The target is a cyclophilin-like domain-containing protein from Chitinophaga, possibly a single domain of it.

Target sequence: MSTVTIIAGIPCKPFDRQKAESGAPVISRNALRLVDFYFFNTHDDQPLYGQLQGDYCPRRYTETGKYFTDGSDSEYDLFIMPTTTTMYCSVYLEDGRFITGNTLYETREQAESDLVDGSWVGEVKFNI

Starting nanobody, numbered sequentially along the chain: EVQLVESGGGLVQAGGSLRLSCVASGISISNDALAWYRQPPGNERDWVATIYNGGTYYADSVKGRFTVSRDNAKNTLYLQMNSLEPEDTATYYCWDIDHPIWGQGTLVTVSS

Predicted complex (target, then binder):
């Protein structure tokens, strides 16, 4: 079950270290973007140093992006914003209709390797 | 350097329509989270609408009446306001969440 927090209308998911380190956009509860961050690999209850847009210096967070260590909500708590991802499929035209293949590929090259004559690669974008 | 300039405000009778524009310069807004806020006279700034990642989102008080959109070629954010009510009277601001600088705003006055 996915928990969603609405920030400036945007449905955001709980902060996730792996997603953030992979480049997922991060926003605070008070709608400020996280512009840089660093994790210390220590036994610290606030190992995440994160700098919100407009901050003079970084703030400290728990590994789950919470500002307070007692679990209380803060306006500075961090969340993952939705990302657009692109997948690829085969497409062909039949009697004025676009028809797509049933397989979604992660790369254009994968989709190209499965094309048949008269088809081409289409893009599918979705939020995750 | 980075500027957001709102326009299109004015005086309109209840039930009327206005289209607000917000032109950005010094940055590209094509992939940014962009929002409209409004500040009624003597009150705090309230969130109105957001456009992000192909989705649009609205405060309950404007849902179904206002439409946010963007034109990437013109680097411009729009707010189409229909069925205006006196309670919509406010100074409207655009805001780029990725570049949190406020413009001067554009005043909308809705008369009874």
């Amino acid at each position: 079950m996915s928990t969603v927090t609405i920030i400036a209308g945007i449905p955001c998911k709980p902060f996730d270290r792996q997603k953030a380190e992979s480049g997922a956009p991060v926003i605070s509860r008070n709608a400020l973007r996280l512009v840089d961050f660093y994790f210390f690999n220590t036994h610290d209850d606030q190992p995440l140093y994160g700098q919100l847009q407009g901050d003079y210096c970084p703030r400290r967070y728990t590994e789950t992006g919470k500002y307070f260590t007692d679990g209380s909500d803060s306006e500075y708590d961090l969340f993952i914003m939705p990302t657009t991802t692109t997948m690829y499929c085969s497409v062909y035209l039949e009697d004025g209709r676009f028809i797509t293949g049933n397989t979604l590929y992660e790369t254009r090259e994968q989709a190209e390797s499965d094309l048949v004559d008269g088809s081409w690669v289409g893009e599918v974008k979705f939020n995750i | 350097e980075v500027q957001l300039v709102e326009s299109g405000g004015g005086l309109v009778q209840a039930g009327g329509s206005l289209r607000l524009s917000c032109v950005a310069s010094g940055i590209s807004i094509s992939n940014d989270a962009l929002a409209w806020y409004r500040q009624p006279p003597g009150n705090e700034r309230d969130w109105v609408a957001t456009i992000y990642n192909g989705g649009t989102y609205y405060a309950d008080s404007v849902k179904g009446r206002f439409t946010v959109s963007r034109d990437n070629a013109k680097n411009t954010l729009y707010l189409q306001m229909n069925s205006l009510e006196p309670e919509d009277t406010a100074t409207y601001y655009c805001w780029d969440i990725d570049h949190p600088i406020w413009g001067q705003g554009t005043l909308v006055t809705v008369s009874s």

Every structure and outcome here is a computed prediction, and none comes from an assay.

## Positions 52 and 57

What does p.Tyr52Leu/p.Tyr57Ser do to the binder's CDR2? Tyr52 packs against target Ile10, Met81 and Pro82 and hydrogen-bonds to the Pro82 backbone, while Tyr57 rests on target Gly9 and Pro11. The pair is predicted to impair binding severely. No reliable complex emerges, perhaps because two broad aromatic surfaces disappear together.

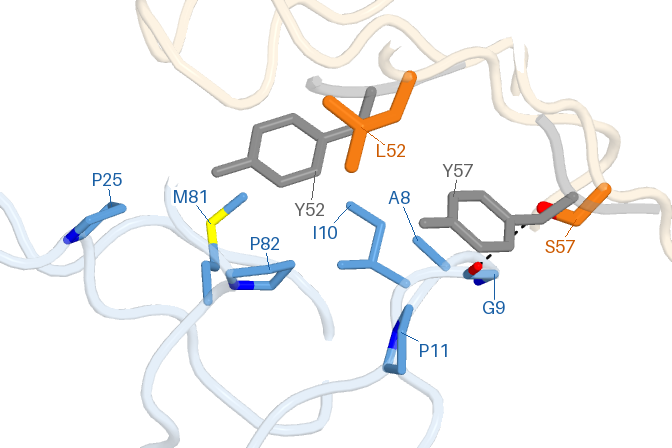
p.Tyr52Leu/p.Tyr57Ser near target Gly9, Ile10, Pro11 and Pro82, with old side chains gray, new ones orange and target residues blue. These views use one predicted model apiece and draw its polar contacts as dashes; only those that persist from model to model count as bonds in the text.

## Positions 57 and 98

How does p.Tyr57Gly/p.Asp98Asn fare? Tyr57 covers target Gly9 and Pro11, and Asp98 in CDR3 forms a salt bridge with target Arg33. This design scores far below the starting nanobody. Its placement is uncertain, and either the missing ring or the missing charge could be responsible.

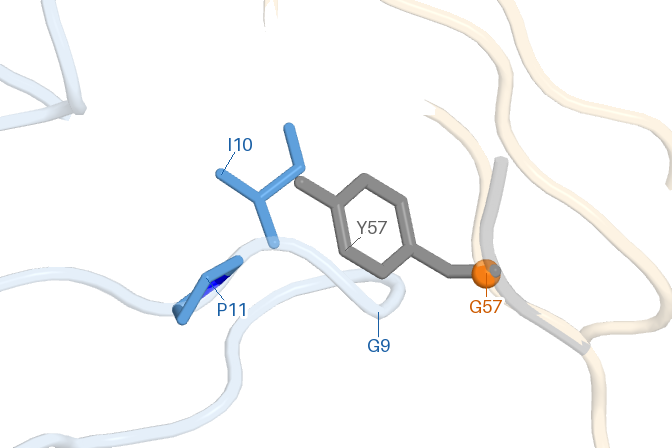
p.Tyr57Gly overlaid on the earlier pose, beside target Gly9, Ile10 and Pro11.

## Serine at 100

What happens with p.Pro100Ser, where the CDR3 proline leans on target Gln53? The substitution is predicted to improve binding, and this becomes the working design. Ser100 only grazes target Leu32 and Gln53, so contacts do not explain the gain. Releasing proline's backbone constraint may let the loop settle better.

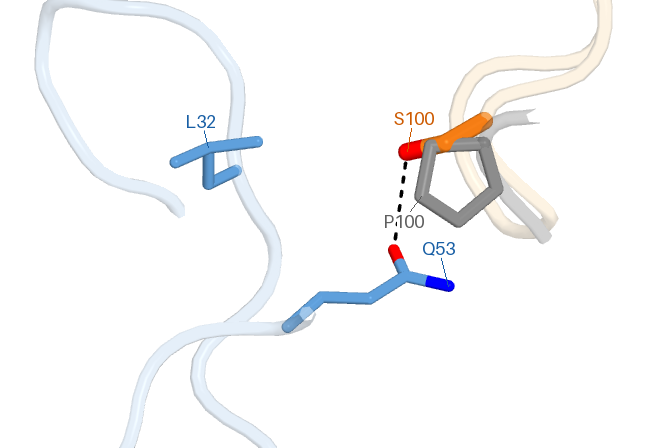
p.Pro100Ser beside target Leu32 and Gln53.

## Aspartates at 57 and 100

What follows from p.Tyr57Asp/p.Ser100Asp? Tyr57 lies over target Gly9 and Pro11, and Ser100 brushes target Leu32 and Gln53. The result is a much poorer predicted binder than the working design, with no dependable pose. A carboxylate seems ill suited to the glycine and proline surface, though the two effects cannot be separated.

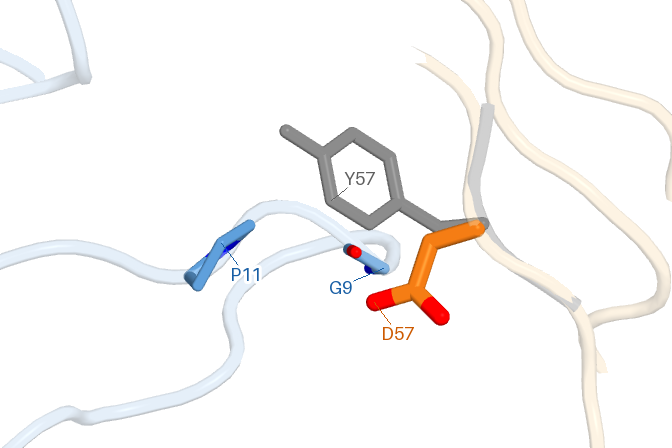
p.Tyr57Asp overlaid on the earlier pose, with target Gly9 and Pro11.

## Threonine at 98

What is the effect of p.Asp98Thr, at the residue paired with target Arg33? It is predicted to diminish binding. Thr98 hardly reaches the arginine, and although binder Ser100 now packs against target Gln53, that apparently cannot replace a salt bridge.

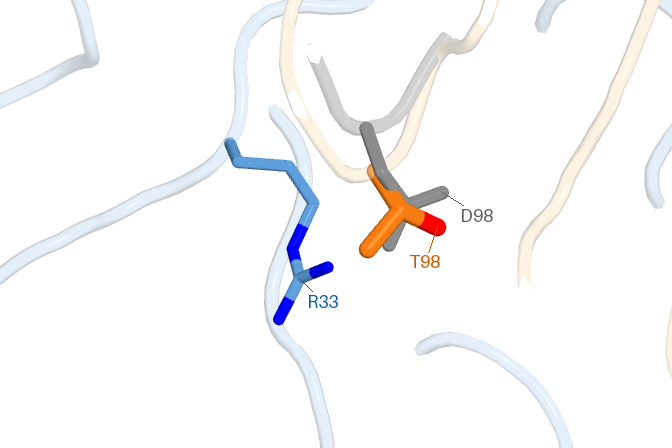
p.Asp98Thr next to target Arg33.

## Valine at 52

How does p.Tyr52Val behave where the tyrosine meets target Ile10, Met81 and Pro82? This design is expected to be a far weaker binder. The model cannot place it with confidence. Valine is hydrophobic but probably too short to span these residues, and its side chain offers no hydrogen bond.

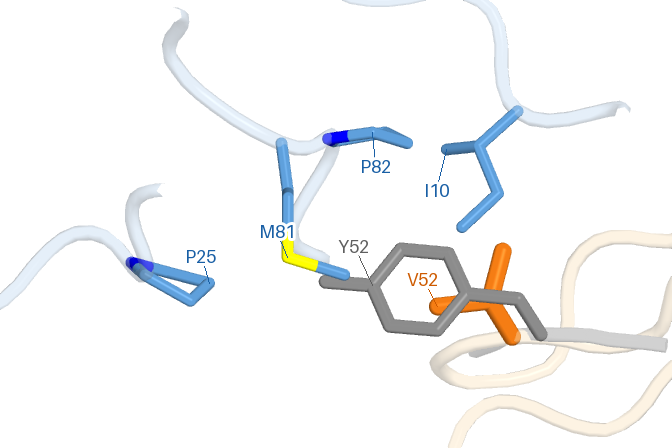
p.Tyr52Val among target Ile10, Pro25, Met81 and Pro82.

## Positions 57 and 97

What comes of p.Tyr57Leu/p.Ile97Val? Tyr57 sits on target Gly9 and Pro11, while Ile97 in CDR3 lightly touches target Ala8, Ile10, Ile27, Ala31 and Arg33. The design scores far below the working design and lacks a convincing pose. Both positions remain hydrophobic, which hints that shape or reach matters at one or both.

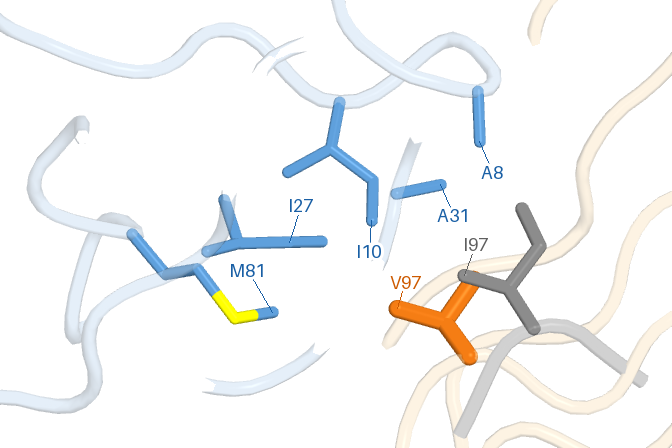
p.Ile97Val near target Ala8, Ile10, Ile27, Ala31 and Met81.

## Positions 97 and 100

What does p.Ile97Ala/p.Ser100Lys do in CDR3? Ile97 skims a mostly nonpolar target patch around Ile10 and Ile27, and Ser100 skims target Leu32 and Gln53. Together the substitutions are predicted to impair binding greatly, leaving no trustworthy complex. Alanine might open a gap, or lysine might be repelled by target Arg33.

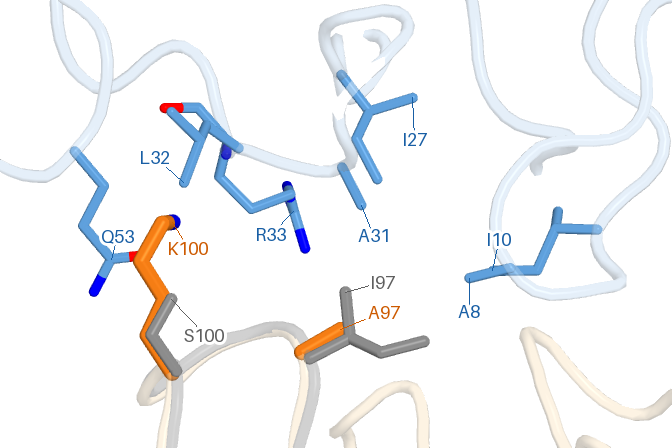
p.Ile97Ala/p.Ser100Lys overlaid on the earlier pose, near target Ile10, Ile27, Leu32, Arg33 and Gln53.

## Aspartate at 52

Where does p.Tyr52Asp lead, at the ring that contacts target Ile10, Met81 and Pro82? It gives a much poorer predicted binder, with no settled pose. Burying a short, charged side chain among nonpolar residues is likely costly, and aspartate cannot normally donate a hydrogen bond to the Pro82 carbonyl.

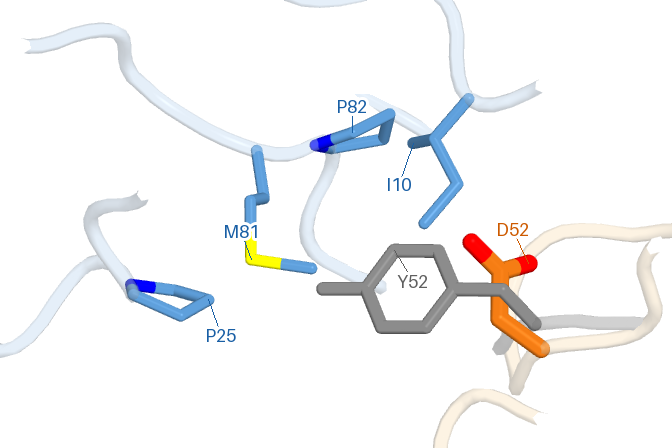
p.Tyr52Asp overlaid on the earlier pose, with target Ile10, Pro25, Met81 and Pro82.

## Positions 50 and 53

How does CDR2 respond to p.Thr50Tyr/p.Asn53Leu? Thr50 hydrogen-bonds to the target's Ala8 backbone and packs against Ile10, while Asn53 hydrogen-bonds to target Thr84 and the Pro82 backbone. The pair is predicted to diminish binding sharply. No reliable arrangement is found. Tyrosine may crowd its site, and leucine cannot make asparagine's side-chain hydrogen bonds.

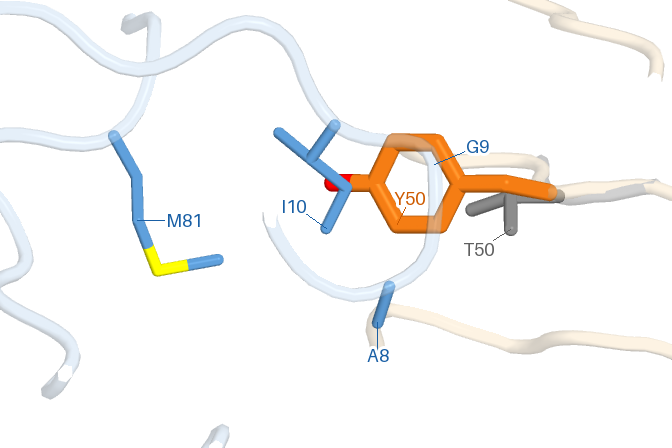
p.Thr50Tyr overlaid on the earlier pose, beside target Ala8, Gly9, Ile10 and Met81.

## Histidine at 98

What happens when p.Asp98His replaces the salt-bridge partner of target Arg33? The design is expected to be a weaker binder. Position 98 keeps a backbone hydrogen bond with Arg33, binder Asn53 gains a hydrogen bond to target Asn127, and binder Ser100 packs on target Gln53. As with threonine, the lost charge pairing seems to outweigh the additions.

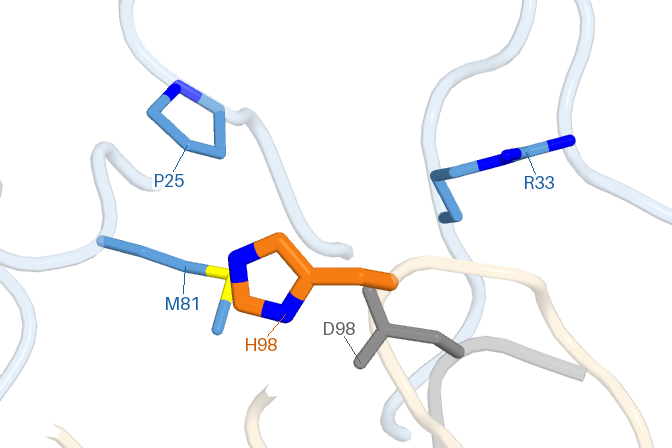
p.Asp98His near target Pro25, Arg33 and Met81.

## Positions 53 and 55

What does p.Asn53Asp/p.Gly55Asn bring to CDR2? Asn53 hydrogen-bonds to target Thr84 and the Pro82 backbone, whereas Gly55 has no lasting target contact. The pair is predicted to boost binding and joins Ser100 in the working design. Asp53 bonds to both the backbone and side chain of Thr84, a natural role for a carboxylate. Asn55 makes no consistent contact but could influence the loop's shape, so neither substitution can take sole credit.

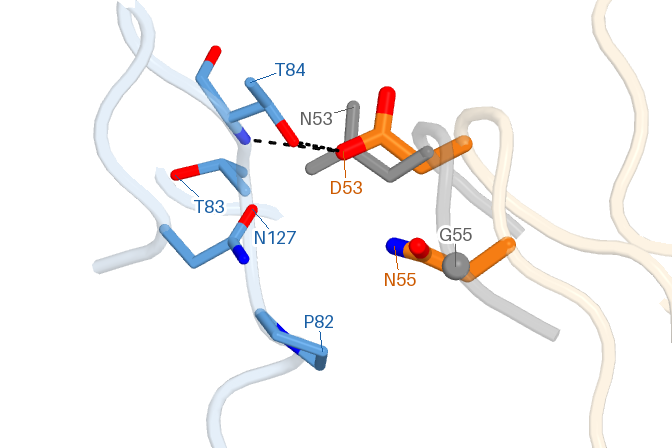
p.Asn53Asp/p.Gly55Asn near target Pro82, Thr83, Thr84 and Asn127.

## Asparagine at 57, tyrosine at 98

How does p.Tyr57Asn/p.Asp98Tyr compare? Tyr57 covers target Gly9 and Pro11, and Asp98 packs against target Arg33 as well as forming the salt bridge. This design scores far below the working design, and its pose is unresolved. The likely costs are the ring at 57 and the charge at 98, in unknown shares.

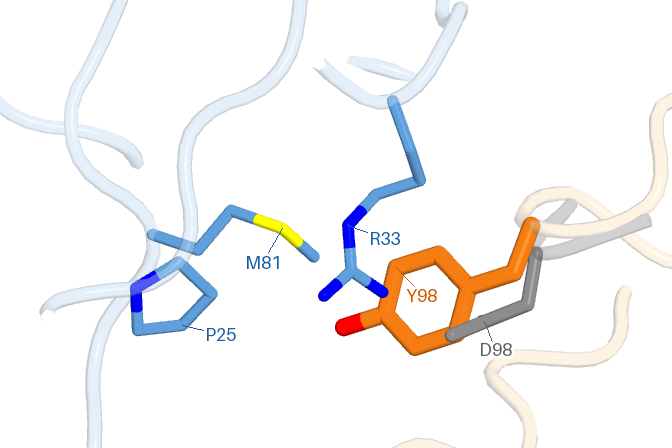
p.Asp98Tyr overlaid on the earlier pose, with target Pro25, Arg33 and Met81.

## Positions 50 and 99

What results from p.Thr50Leu/p.His99Asp? Thr50 engages the target's Ala8 backbone and Ile10, while His99 in CDR3 just brushes target Gln53. The design is expected to be a much weaker binder and has no credible pose. Leucine is bulkier than threonine and lacks its hydroxyl, a plausible cause, although the new charge at 99 may contribute.

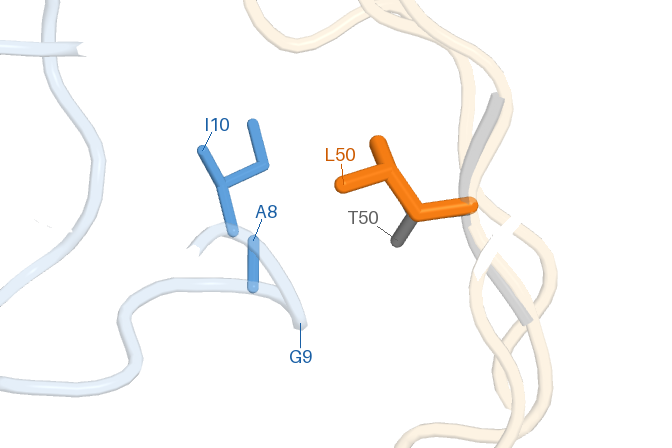
p.Thr50Leu overlaid on the earlier pose, beside target Ala8, Gly9 and Ile10.

## Arginine at 57

What does p.Tyr57Arg do over target Gly9 and Pro11, where the tyrosine rests? It is predicted to impair binding markedly. Arg57 hydrogen-bonds to the Gly9 backbone and packs on Pro11, while binder Thr50 shifts its packing from target Ile10 to Gly9. A flexible, charged chain seems a poor stand-in for a flat ring, even with an added hydrogen bond.

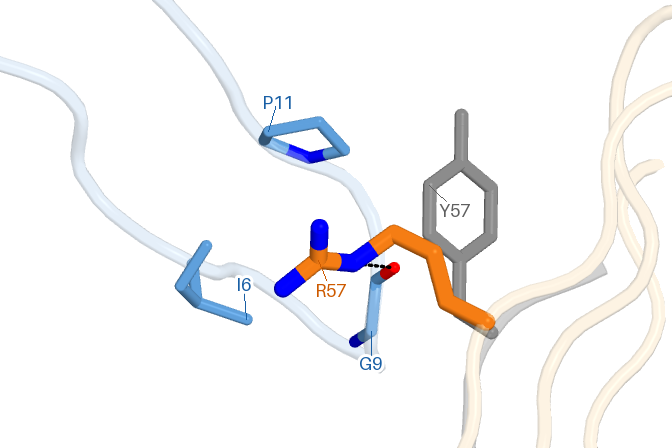
p.Tyr57Arg near target Ile6, Gly9 and Pro11.

## Leucine at 52

How does p.Tyr52Leu fare alone, replacing the ring against target Ile10, Met81 and Pro82? It is a poorer predicted binder than the working design. Leu52 keeps that packing but loses the hydrogen bond to the Pro82 backbone. Binder Asp53 also releases target Thr84, while binder Asn55 bonds to target Asn127. The tyrosine may therefore help position its neighbours in the loop.

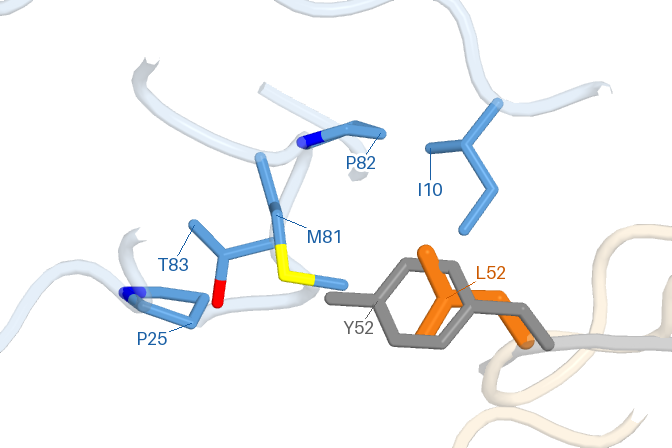
p.Tyr52Leu among target Ile10, Pro25, Met81, Pro82 and Thr83.

## Tryptophan at 52

What about p.Tyr52Trp, at the same contact with target Ile10, Met81 and Pro82? This is expected to be a stronger binder, and Trp52 enters the working design. It preserves the packing and the Pro82 backbone hydrogen bond and also reaches target Pro25, while binder Asp53 now packs on target Thr83. The larger ring probably fills the site better while still supplying a hydrogen-bond donor, which valine, leucine and aspartate side chains lack.

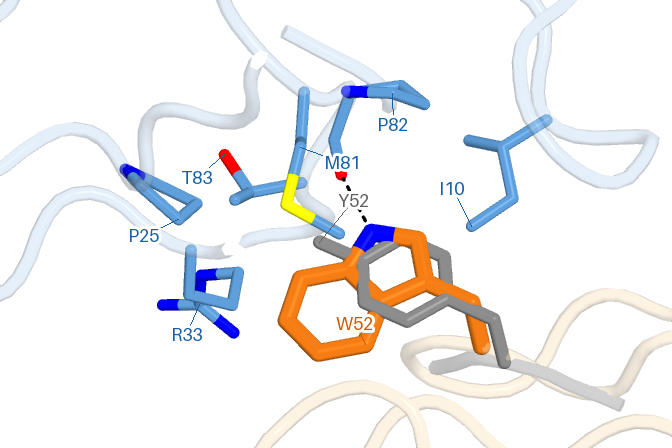
p.Tyr52Trp with target Ile10, Pro25, Met81, Pro82 and Thr83.

## Glutamine at 57

What is the effect of p.Tyr57Gln, where the ring lies on target Gly9 and Pro11? The design scores below the working design. Gln57 makes only faint contact with those residues, and binder Trp52 picks up target Pro11 while losing Pro25 and Met81. This suggests that Tyr57 both covers its own patch and helps keep Trp52 seated.

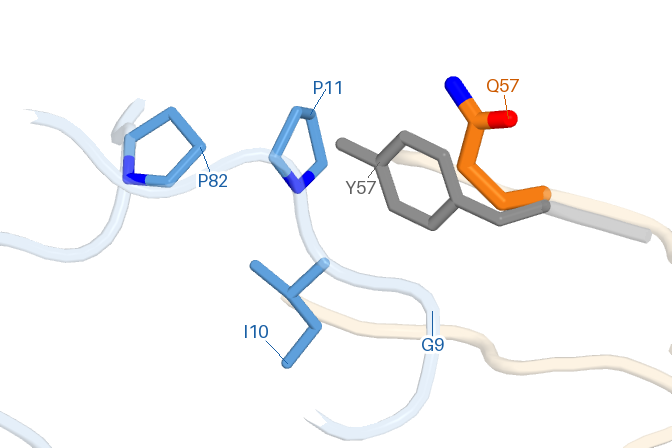
p.Tyr57Gln near target Gly9, Ile10, Pro11 and Pro82.

## What this target favors

Which design is best overall? It carries p.Tyr52Trp/p.Asn53Asp/p.Gly55Asn/p.Pro100Ser, has a confidently modelled interface, and is expected to be a far stronger binder than the starting nanobody.

Its sequence is: EVQLVESGGGLVQAGGSLRLSCVASGISISNDALAWYRQPPGNERDWVATIWDGNTYYADSVKGRFTVSRDNAKNTLYLQMNSLEPEDTATYYCWDIDHSIWGQGTLVTVSS

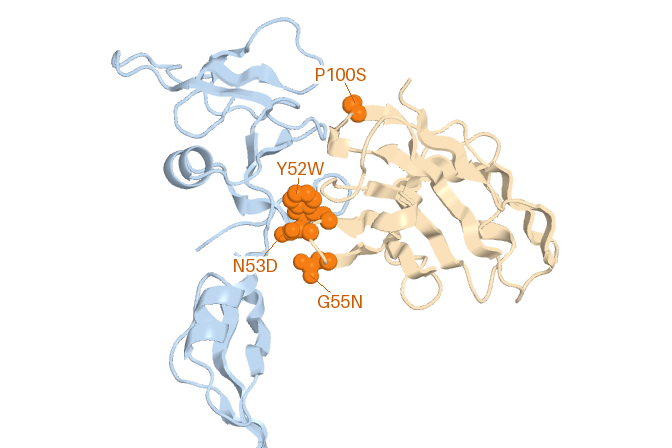
The final complex, with the target pale blue, the binder pale orange and side chains that differ from the start as orange spheres.

What does the target want from a binder? The predictions favor an interface carried mainly by CDR2. Position 52 suits a large aromatic hydrogen-bond donor, best of those tried a tryptophan, against target Ile10, Pro25, Met81 and Pro82. Position 57 suits tyrosine over target Gly9 and Pro11. Small, polar Thr50 and framework Trp47 hold the target's Ala8 backbone, and Asp53, favored together with Asn55, bonds to target Thr84. In CDR3, position 98 suits a negative charge facing target Arg33, position 100 does better with serine than proline, and Trp95 packs on target Ala31.

The predictions argue against smaller nonaromatic side chains at 52, giving up the ring at 57, and removing the charge at 98. Bulk at 50, leucine at 53, trimming Ile97 and charges at 99 or 100 also look unfavorable, though these appear only in paired substitutions.